# Designing a minibinder against an IS200-like transposase domain

A phenylalanine closes the target's chain, its ring adjoining the free carboxylate of the C-terminus. It belonged to the site addressed by a 70-residue minibinder for a transposase IS200-like domain-containing protein from Bacteroidota. All structures and binding effects described here were predicted by computer, not measured in a laboratory.

The target sequence: MNYEFTGGYKIRDQFGLFFMTFTVVEWIDLFSRKLCKDILVKNMQHCRMRKELLVGAYVIMTNHMHVIWQSKSGRLSDTLRDYKSFCTKELINAIENNPESRKDWLLRAFEFHAKGTNQNKDYKIWTGNNHPEQIYTEEFLRTKLDYIHNNPVRAGWVAKPEDYLYSYASNYILGKGIMEIDYLF

The starting binder: MPELNTPEEIRRAEREFERLKRRIRELLARLRAASGSGSAEVDALRRELYRVHFQAHQVRNRLWAAARRQ

A model of the two together, with the target as the first chain:
């Protein structure tokens, strides 16, 4: 049984180092716009500054993002929930208040998915499952880091990982990035 | 990773953590100087960086656990 808890894996060790994926419902390409990717980065920075989140790696694609996160305070599940909520509010606001040719369609889709939950909210942009995988070994960490930074190369967007703006790769290779990351120290 | 149970063990871990942080900074500087994707040197630096990074992570977790017990 290799997928028994893929959709239901829990963060049992709230101090652990986790690989996770945040996916937009129906794989909608919500993050194709720079404005939306910037919201995702801003909220990660907020969680680093205010929620004791450590961001070891990240990449933002058009309909999902991959991260390696750890909570210094042992509140990883809470921070995950808060991040998704912060992003939802700001992404919906961005759709409502900026030029967006997909506005009506996006809002209807997100409203539809919200009505299918037991949660009291108007819009749902994230699938309910982040597929957390705790990283226990150097090999697994290396595999996930390589997976993360090669995503834009495999997608054909850039020739080299460090050329993609919305990835931690430039922090490692160029010594700079659009946000600070925690080199796990 | 074993728990840190004595002040001496904690001090040793603190020194190791500082050493690993210096090593990471050195590796990052070398990686940047060698910038040019796909070279064998860049790949070797990345692998070593990942290894040292994981060691630092383990030591930091042990220190954090010890601090929570105090």

The binder's first helix initially lay against the target's Phe185, Tyr183 and Tyr172. Its second helix reached from the target's Arg142 and Leu145 across to Gln70 and Phe15. Each round made replacements in the best binder so far, the incumbent.

## Round 1: Leu28 to Val, Arg32 to Gln

Replacing Leu28 with Val and Arg32 with Gln was expected to weaken the complex. Leu28 had rested against the target's Tyr172 and Tyr183, and Arg32 against its Leu174. Shorter side chains may have fallen short of these partners, but the variant could not be placed reliably. The starting binder stayed.

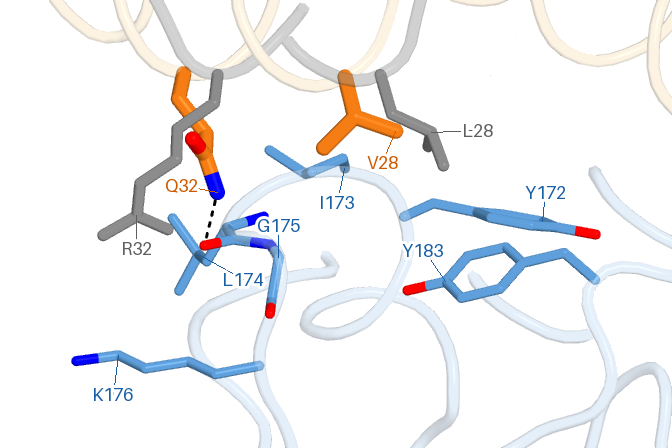
Arg32 to Gln and Leu28 to Val near the target's Tyr172, Leu174 and Tyr183, with old side chains gray, new ones orange and target residues blue. Each close-up shows one of several predicted models, with close polar atoms joined by dashes; only those that persist from model to model count as bonds in the text.

## Round 2: Leu31 to Arg, Ala56 to Glu

With Leu31 changed to Arg and Ala56 to Glu, predicted affinity fell below the incumbent's. Leu31 had touched the target's Ile173, while Ala56 had no consistent partner. Charge may have suited this nonpolar area poorly, though the variant's position was uncertain. Neither replacement was kept.

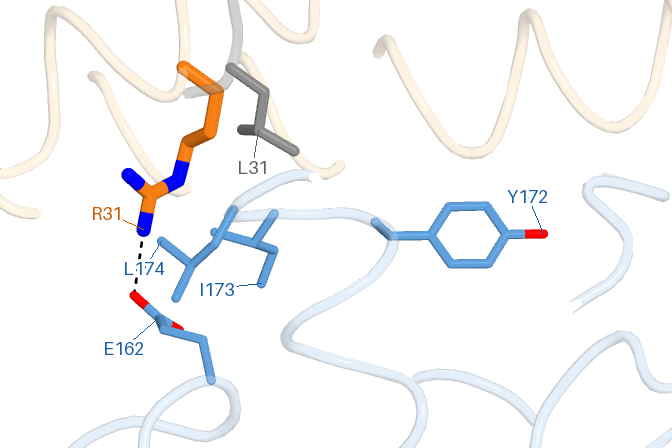
Leu31 to Arg beside the target's Tyr172, Ile173 and Leu174.

## Round 3: Phe17 to Ile, Leu28 to Gln, His53 to Phe, Ala56 to Phe

Given these four replacements, the binder was predicted to bind worse. His53 had hydrogen-bonded to the target's Tyr172 and Tyr183 backbone, which Phe could not do. Phe17 and Leu28 had also met target rings. The new rings might have crowded the interface, but no dependable arrangement emerged, and the set was dropped.

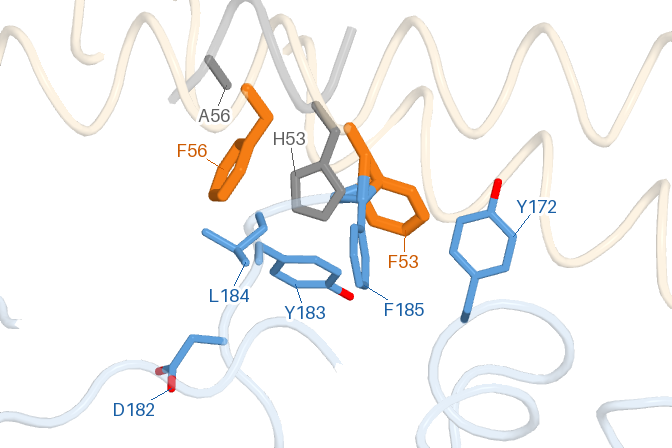
His53 to Phe and Ala56 to Phe near the target's Tyr172, Tyr183, Leu184 and Phe185.

## Round 4: His57 to Asn

Replacing His57 with Asn brought a large predicted gain in affinity. The histidine had leaned on the target's Leu17 and hydrogen-bonded to its Gln70. Asparagine gave up the former contact, kept the latter and added a hydrogen bond to the target's Leu184 backbone.

A compact amide can both donate and accept hydrogen bonds, which probably helped it link these two parts of the target. The Asn57 variant became the incumbent.

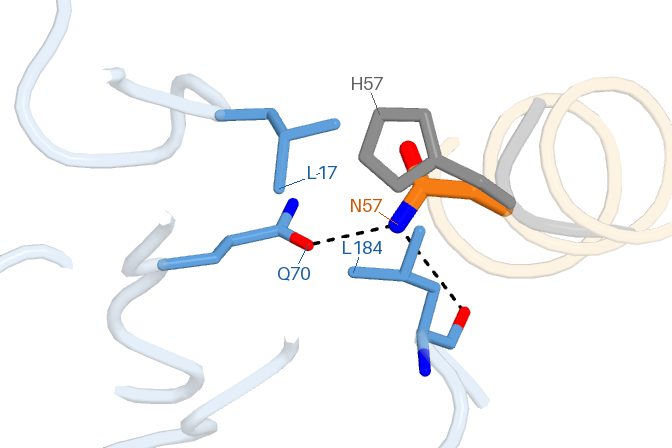
His57 to Asn among the target's Leu17, Gln70 and Leu184.

## Round 5: Phe17 to His, Leu31 to Lys, Arg46 to Thr, Asn57 to Asp

Following these replacements, the binder was expected to hold on far less tightly, and they were discarded. Asp resembles Asn in shape but lacks its donor group, so it may have broken the link between the target's Gln70 and Leu184. Phe17 and Leu31 also traded nonpolar side chains for polar ones, while Arg46 had only grazed the target. Without a trustworthy model, the cause remained open.

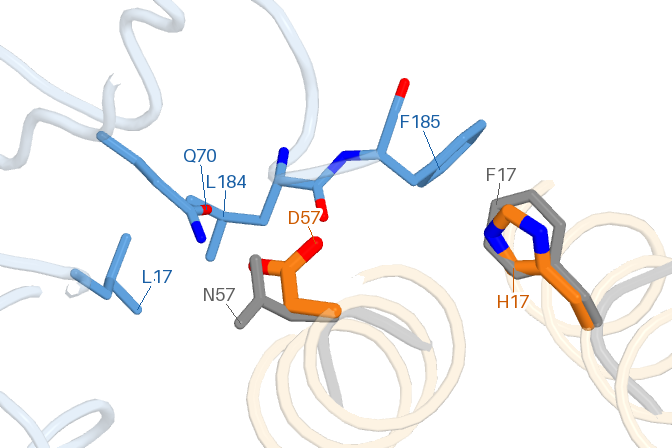
Asn57 to Asp and Phe17 to His, overlaid on the earlier pose, near the target's Gln70, Leu184 and Phe185.

## Round 6: Leu31 to Pro, Arg32 to Gln, Leu49 to Ala, Arg51 to Glu

This combination was expected to weaken the complex greatly. In the incumbent, Arg32 hydrogen-bonded to the target's Tyr183 and the backbone of Asn171 and Tyr172, which the shorter Gln might not manage. Proline could have disrupted the first helix, Glu51 risked repelling the target's Glu138, and Ala49 offered its Tyr172 less surface. The variant found no clear placement and was set aside.

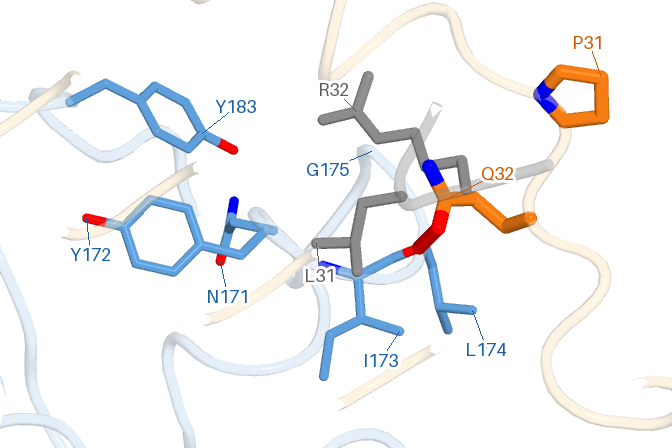
Arg32 to Gln and Leu31 to Pro near the target's Asn171, Tyr172, Ile173 and Tyr183.

## Round 7: Leu28 to Asn, Arg46 to Asn, Asn57 to Val, Trp64 to Met

Predicted affinity for this variant was far lower than the incumbent's, which stayed. Valine's side chain could not reproduce Asn57's hydrogen bonds. Leu28's tyrosine contacts and Trp64's broad contact with the target's Leu54 and Lys72 were also at risk, but the modelled complex was too uncertain to apportion blame.

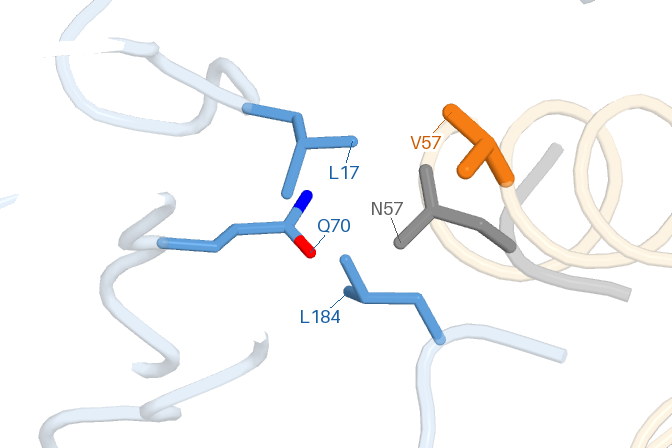
Asn57 to Val beside the target's Leu17, Gln70 and Leu184.

## Round 8: Lys21 to Leu, Ile24 to Leu, Tyr50 to Phe, Phe54 to Lys

With these replacements, the binder was predicted to bind much worse. The binder's Phe54 had nestled against the target's Tyr136, Thr137, Glu138 and Leu141, and a flexible, charged lysine was plausibly a poor substitute. The other changes, facing the target's Phe185 and Leu145, looked milder. No reliable geometry confirmed this reading, and none was kept.

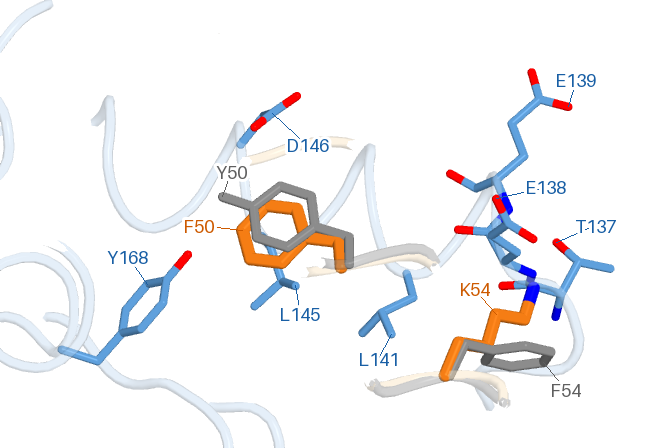
Tyr50 to Phe and Phe54 to Lys, overlaid on the earlier pose, near the target's Glu138, Leu141 and Leu145.

## Round 9: Ile24 to Phe, Arg47 to Gln, Leu49 to Ala, Arg60 to Lys

Together, these replacements produced a large gain in computed affinity. Arg47 had sat near the target's similarly charged Arg142, whereas Gln47 hydrogen-bonded to its Asp146. The binder's unchanged Arg46 gained a salt bridge to Asp146 and a hydrogen bond to the target's His149.

Phe24 extended Ile24's contact with the target's Phe185 to Tyr172 and Tyr183, while Ala49 lost steady contact. Lys60 retained hydrogen bonds to the target's Gln70 and Leu184 backbone, though not the Phe185 backbone. Relieved charge repulsion was a plausible contributor, but no replacement was isolated. All four entered the incumbent.

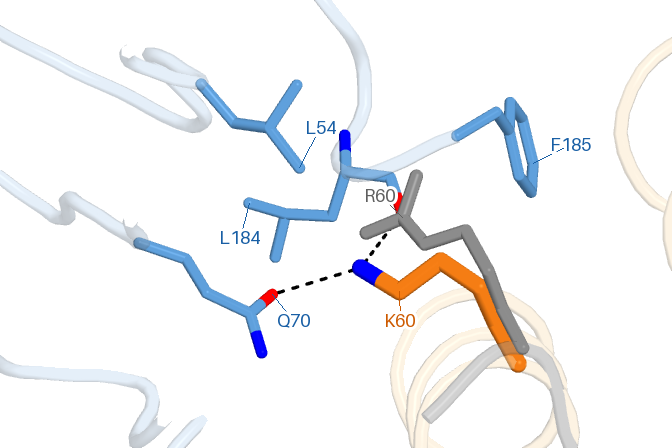
Arg60 to Lys among the target's Leu54, Gln70, Leu184 and Phe185.

## Round 10: His53 to Glu, Lys60 to Tyr

Following this pair, the binder was expected to bind far less tightly. Glu53 would have brought negative charge beside the target's Tyr183 and Leu184, and a rigid Tyr60 might have missed Lys60's hydrogen-bond partners. Both explanations were tentative because the binding arrangement was unresolved. The incumbent stood.

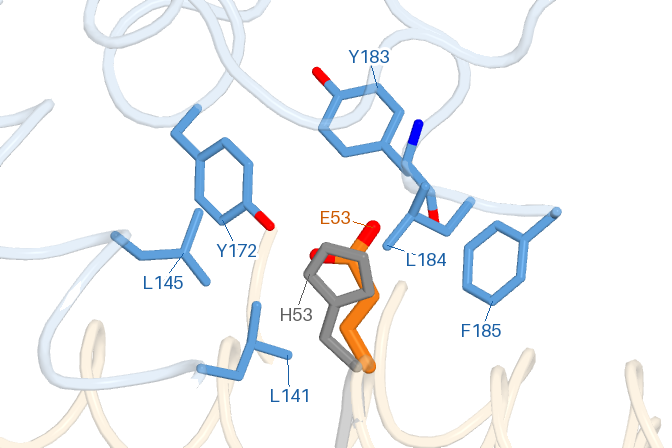
His53 to Glu, overlaid on the earlier pose, near the target's Tyr172, Tyr183 and Leu184.

## Round 11: Ser35 to Ala, His53 to Ala

Changing Ser35 and His53 to Ala was expected to strengthen the complex, and both were carried forward. Position 35 only brushed the target's Ile173, before and after. Ala53 surrendered the histidine's hydrogen bonds and kept only a contact with the target's Leu184.

Those contacts did not explain the gain. Alanine's preference for helices, or reduced crowding at position 53, may have helped.

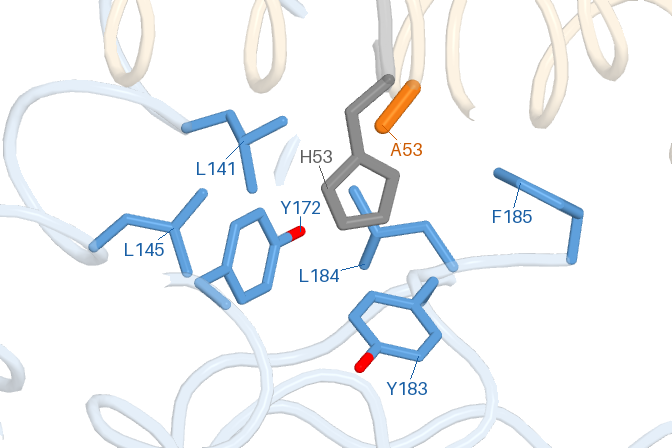
His53 to Ala near the target's Leu145, Tyr172, Tyr183 and Leu184.

## Round 12: Phe17 to Met, Leu28 to Val, Leu31 to Glu, Tyr50 to Asn

This variant's predicted affinity was far below the incumbent's. Tyr50 had contacted the target's Arg142, Leu145 and Tyr172 and hydrogen-bonded to its Tyr168, but Asn50 reached only Leu145. Val28 lost the target's Tyr183, and Glu31 merely skimmed its Ile173, although Met17 still met its Phe185. The binder's Arg32 and Gln47 lost hydrogen bonds too. Reduced nonpolar coverage probably contributed, and the set was rejected.

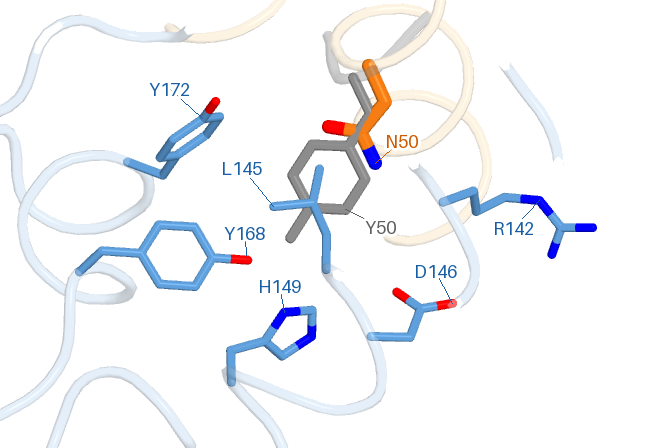
Tyr50 to Asn near the target's Arg142, Leu145, Tyr168 and Tyr172.

## Round 13: Leu28 to Phe, Tyr50 to Arg

With Phe at 28 and Arg at 50, the binder was predicted to bind much worse, so neither stayed. Arg50 would have put positive charge near the target's Arg142, and Phe28 may have fitted its tyrosines less well than Leu. The new contacts could not be established.

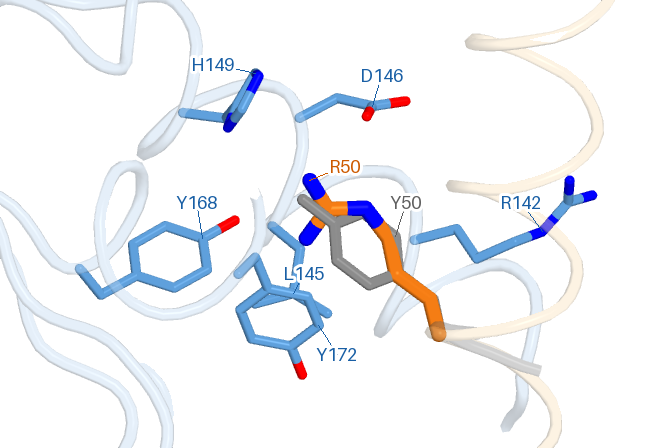
Tyr50 to Arg, overlaid on the earlier pose, near the target's Arg142, Leu145 and Tyr168.

## Round 14: Phe24 to Val, Leu28 to Ile, Ala49 to Met, Lys60 to Arg

These replacements gave a computed loss in affinity and were not retained. Val24 kept only the target's Phe185, Ile28 lost its Tyr183, and Arg60 lacked lysine's hydrogen bond to its Leu184 backbone. Met49 made fuller contact with the target's Tyr172, apparently without compensating.

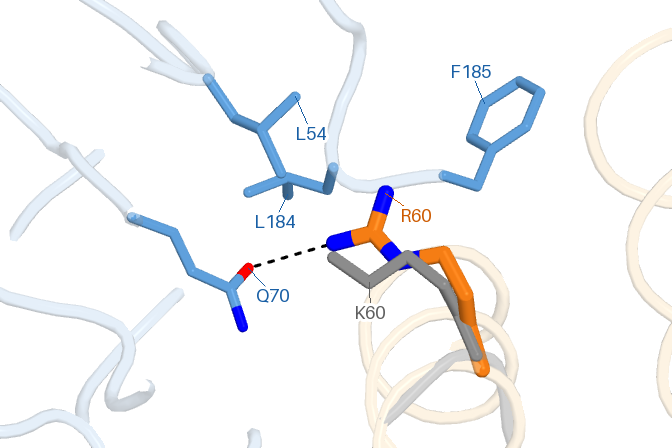
Lys60 to Arg beside the target's Gln70, Leu184 and Phe185.

## Round 15: Phe24 to Gln, Leu28 to Phe, Arg46 to Lys, Arg68 to Lys

Following these changes, the binder was expected to bind far less tightly, and the incumbent remained. Positions 24 and 28 had both met the target's tyrosines. The lysines preserved charge but might not have reproduced Arg46's bonds to the target's Asp146 and His149, or Arg68's contact with its Phe15. An uncertain placement left this unsettled.

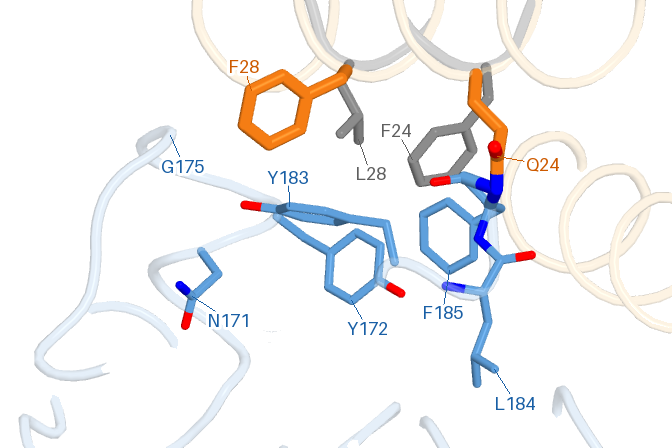
Leu28 to Phe and Phe24 to Gln near the target's Tyr172, Tyr183 and Phe185.

## Round 16: Phe24 to Thr

Replacing Phe24 with Thr was expected to leave the complex about as strong. Threonine lost the target's Tyr172 and Tyr183 but still touched its Phe185, and small contact shifts appeared elsewhere. The ring therefore seemed dispensable here, suggesting that other replacements mattered more in rounds 9 and 14. The incumbent kept Phe24.

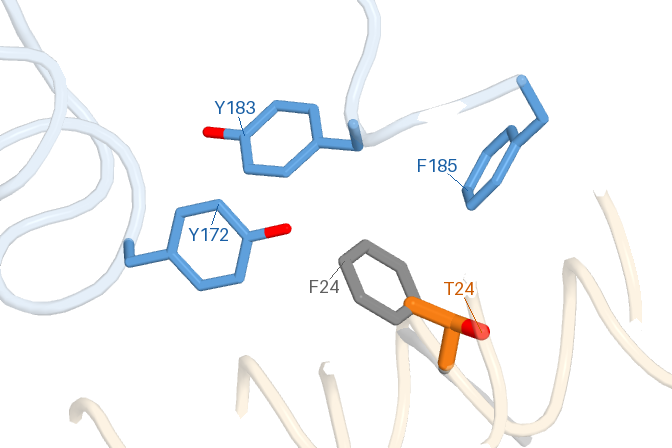
Phe24 to Thr beside the target's Tyr172, Tyr183 and Phe185.

## What this target wants from a binder

The best design came from round 11, with a confidently modelled interface and far stronger predicted binding than the start. It carried Phe24, Ala35, Gln47, Ala49, Ala53, Asn57 and Lys60.

Its sequence: MPELNTPEEIRRAEREFERLKRRFRELLARLRAAAGSGSAEVDALRQEAYRVAFQANQVKNRLWAAARRQ

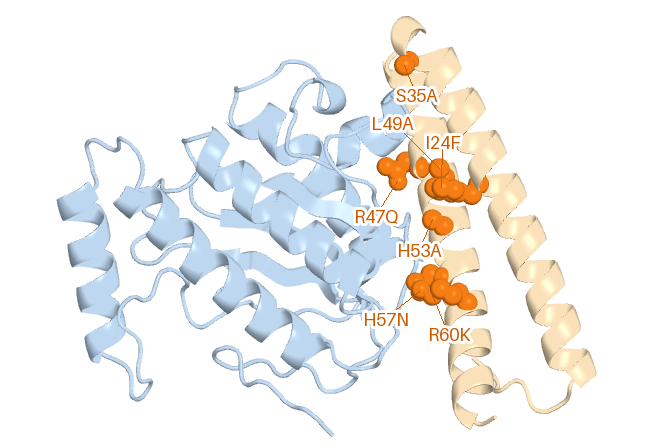
The final complex, with the target pale blue, the binder pale orange and side chains differing from the start as orange spheres.

The predictions most clearly favored a small amide at binder position 57, linking the target's Gln70 and Leu184 backbone, with Lys60 sharing those partners. Near the target's Arg142 and Asp146, they favored neutral Gln47 alongside positive Arg46. Small Ala53 sufficed, and position 24 tolerated either Phe or Thr.

The favored interface also kept Leu28 and Leu31 against the target's Tyr172 region, Arg32 bonding to the nearby backbone, and aromatic Tyr50 and Phe54 along the target helix bearing Leu141 and Leu145. Every variant altering these fared worse, although always with several replacements at once. With that caveat, the predictions argued against charging or shrinking the nonpolar contacts, putting proline in the first helix, removing the hydrogen-bond donor at 57, or facing the target's Arg142 and Glu138 with like charges.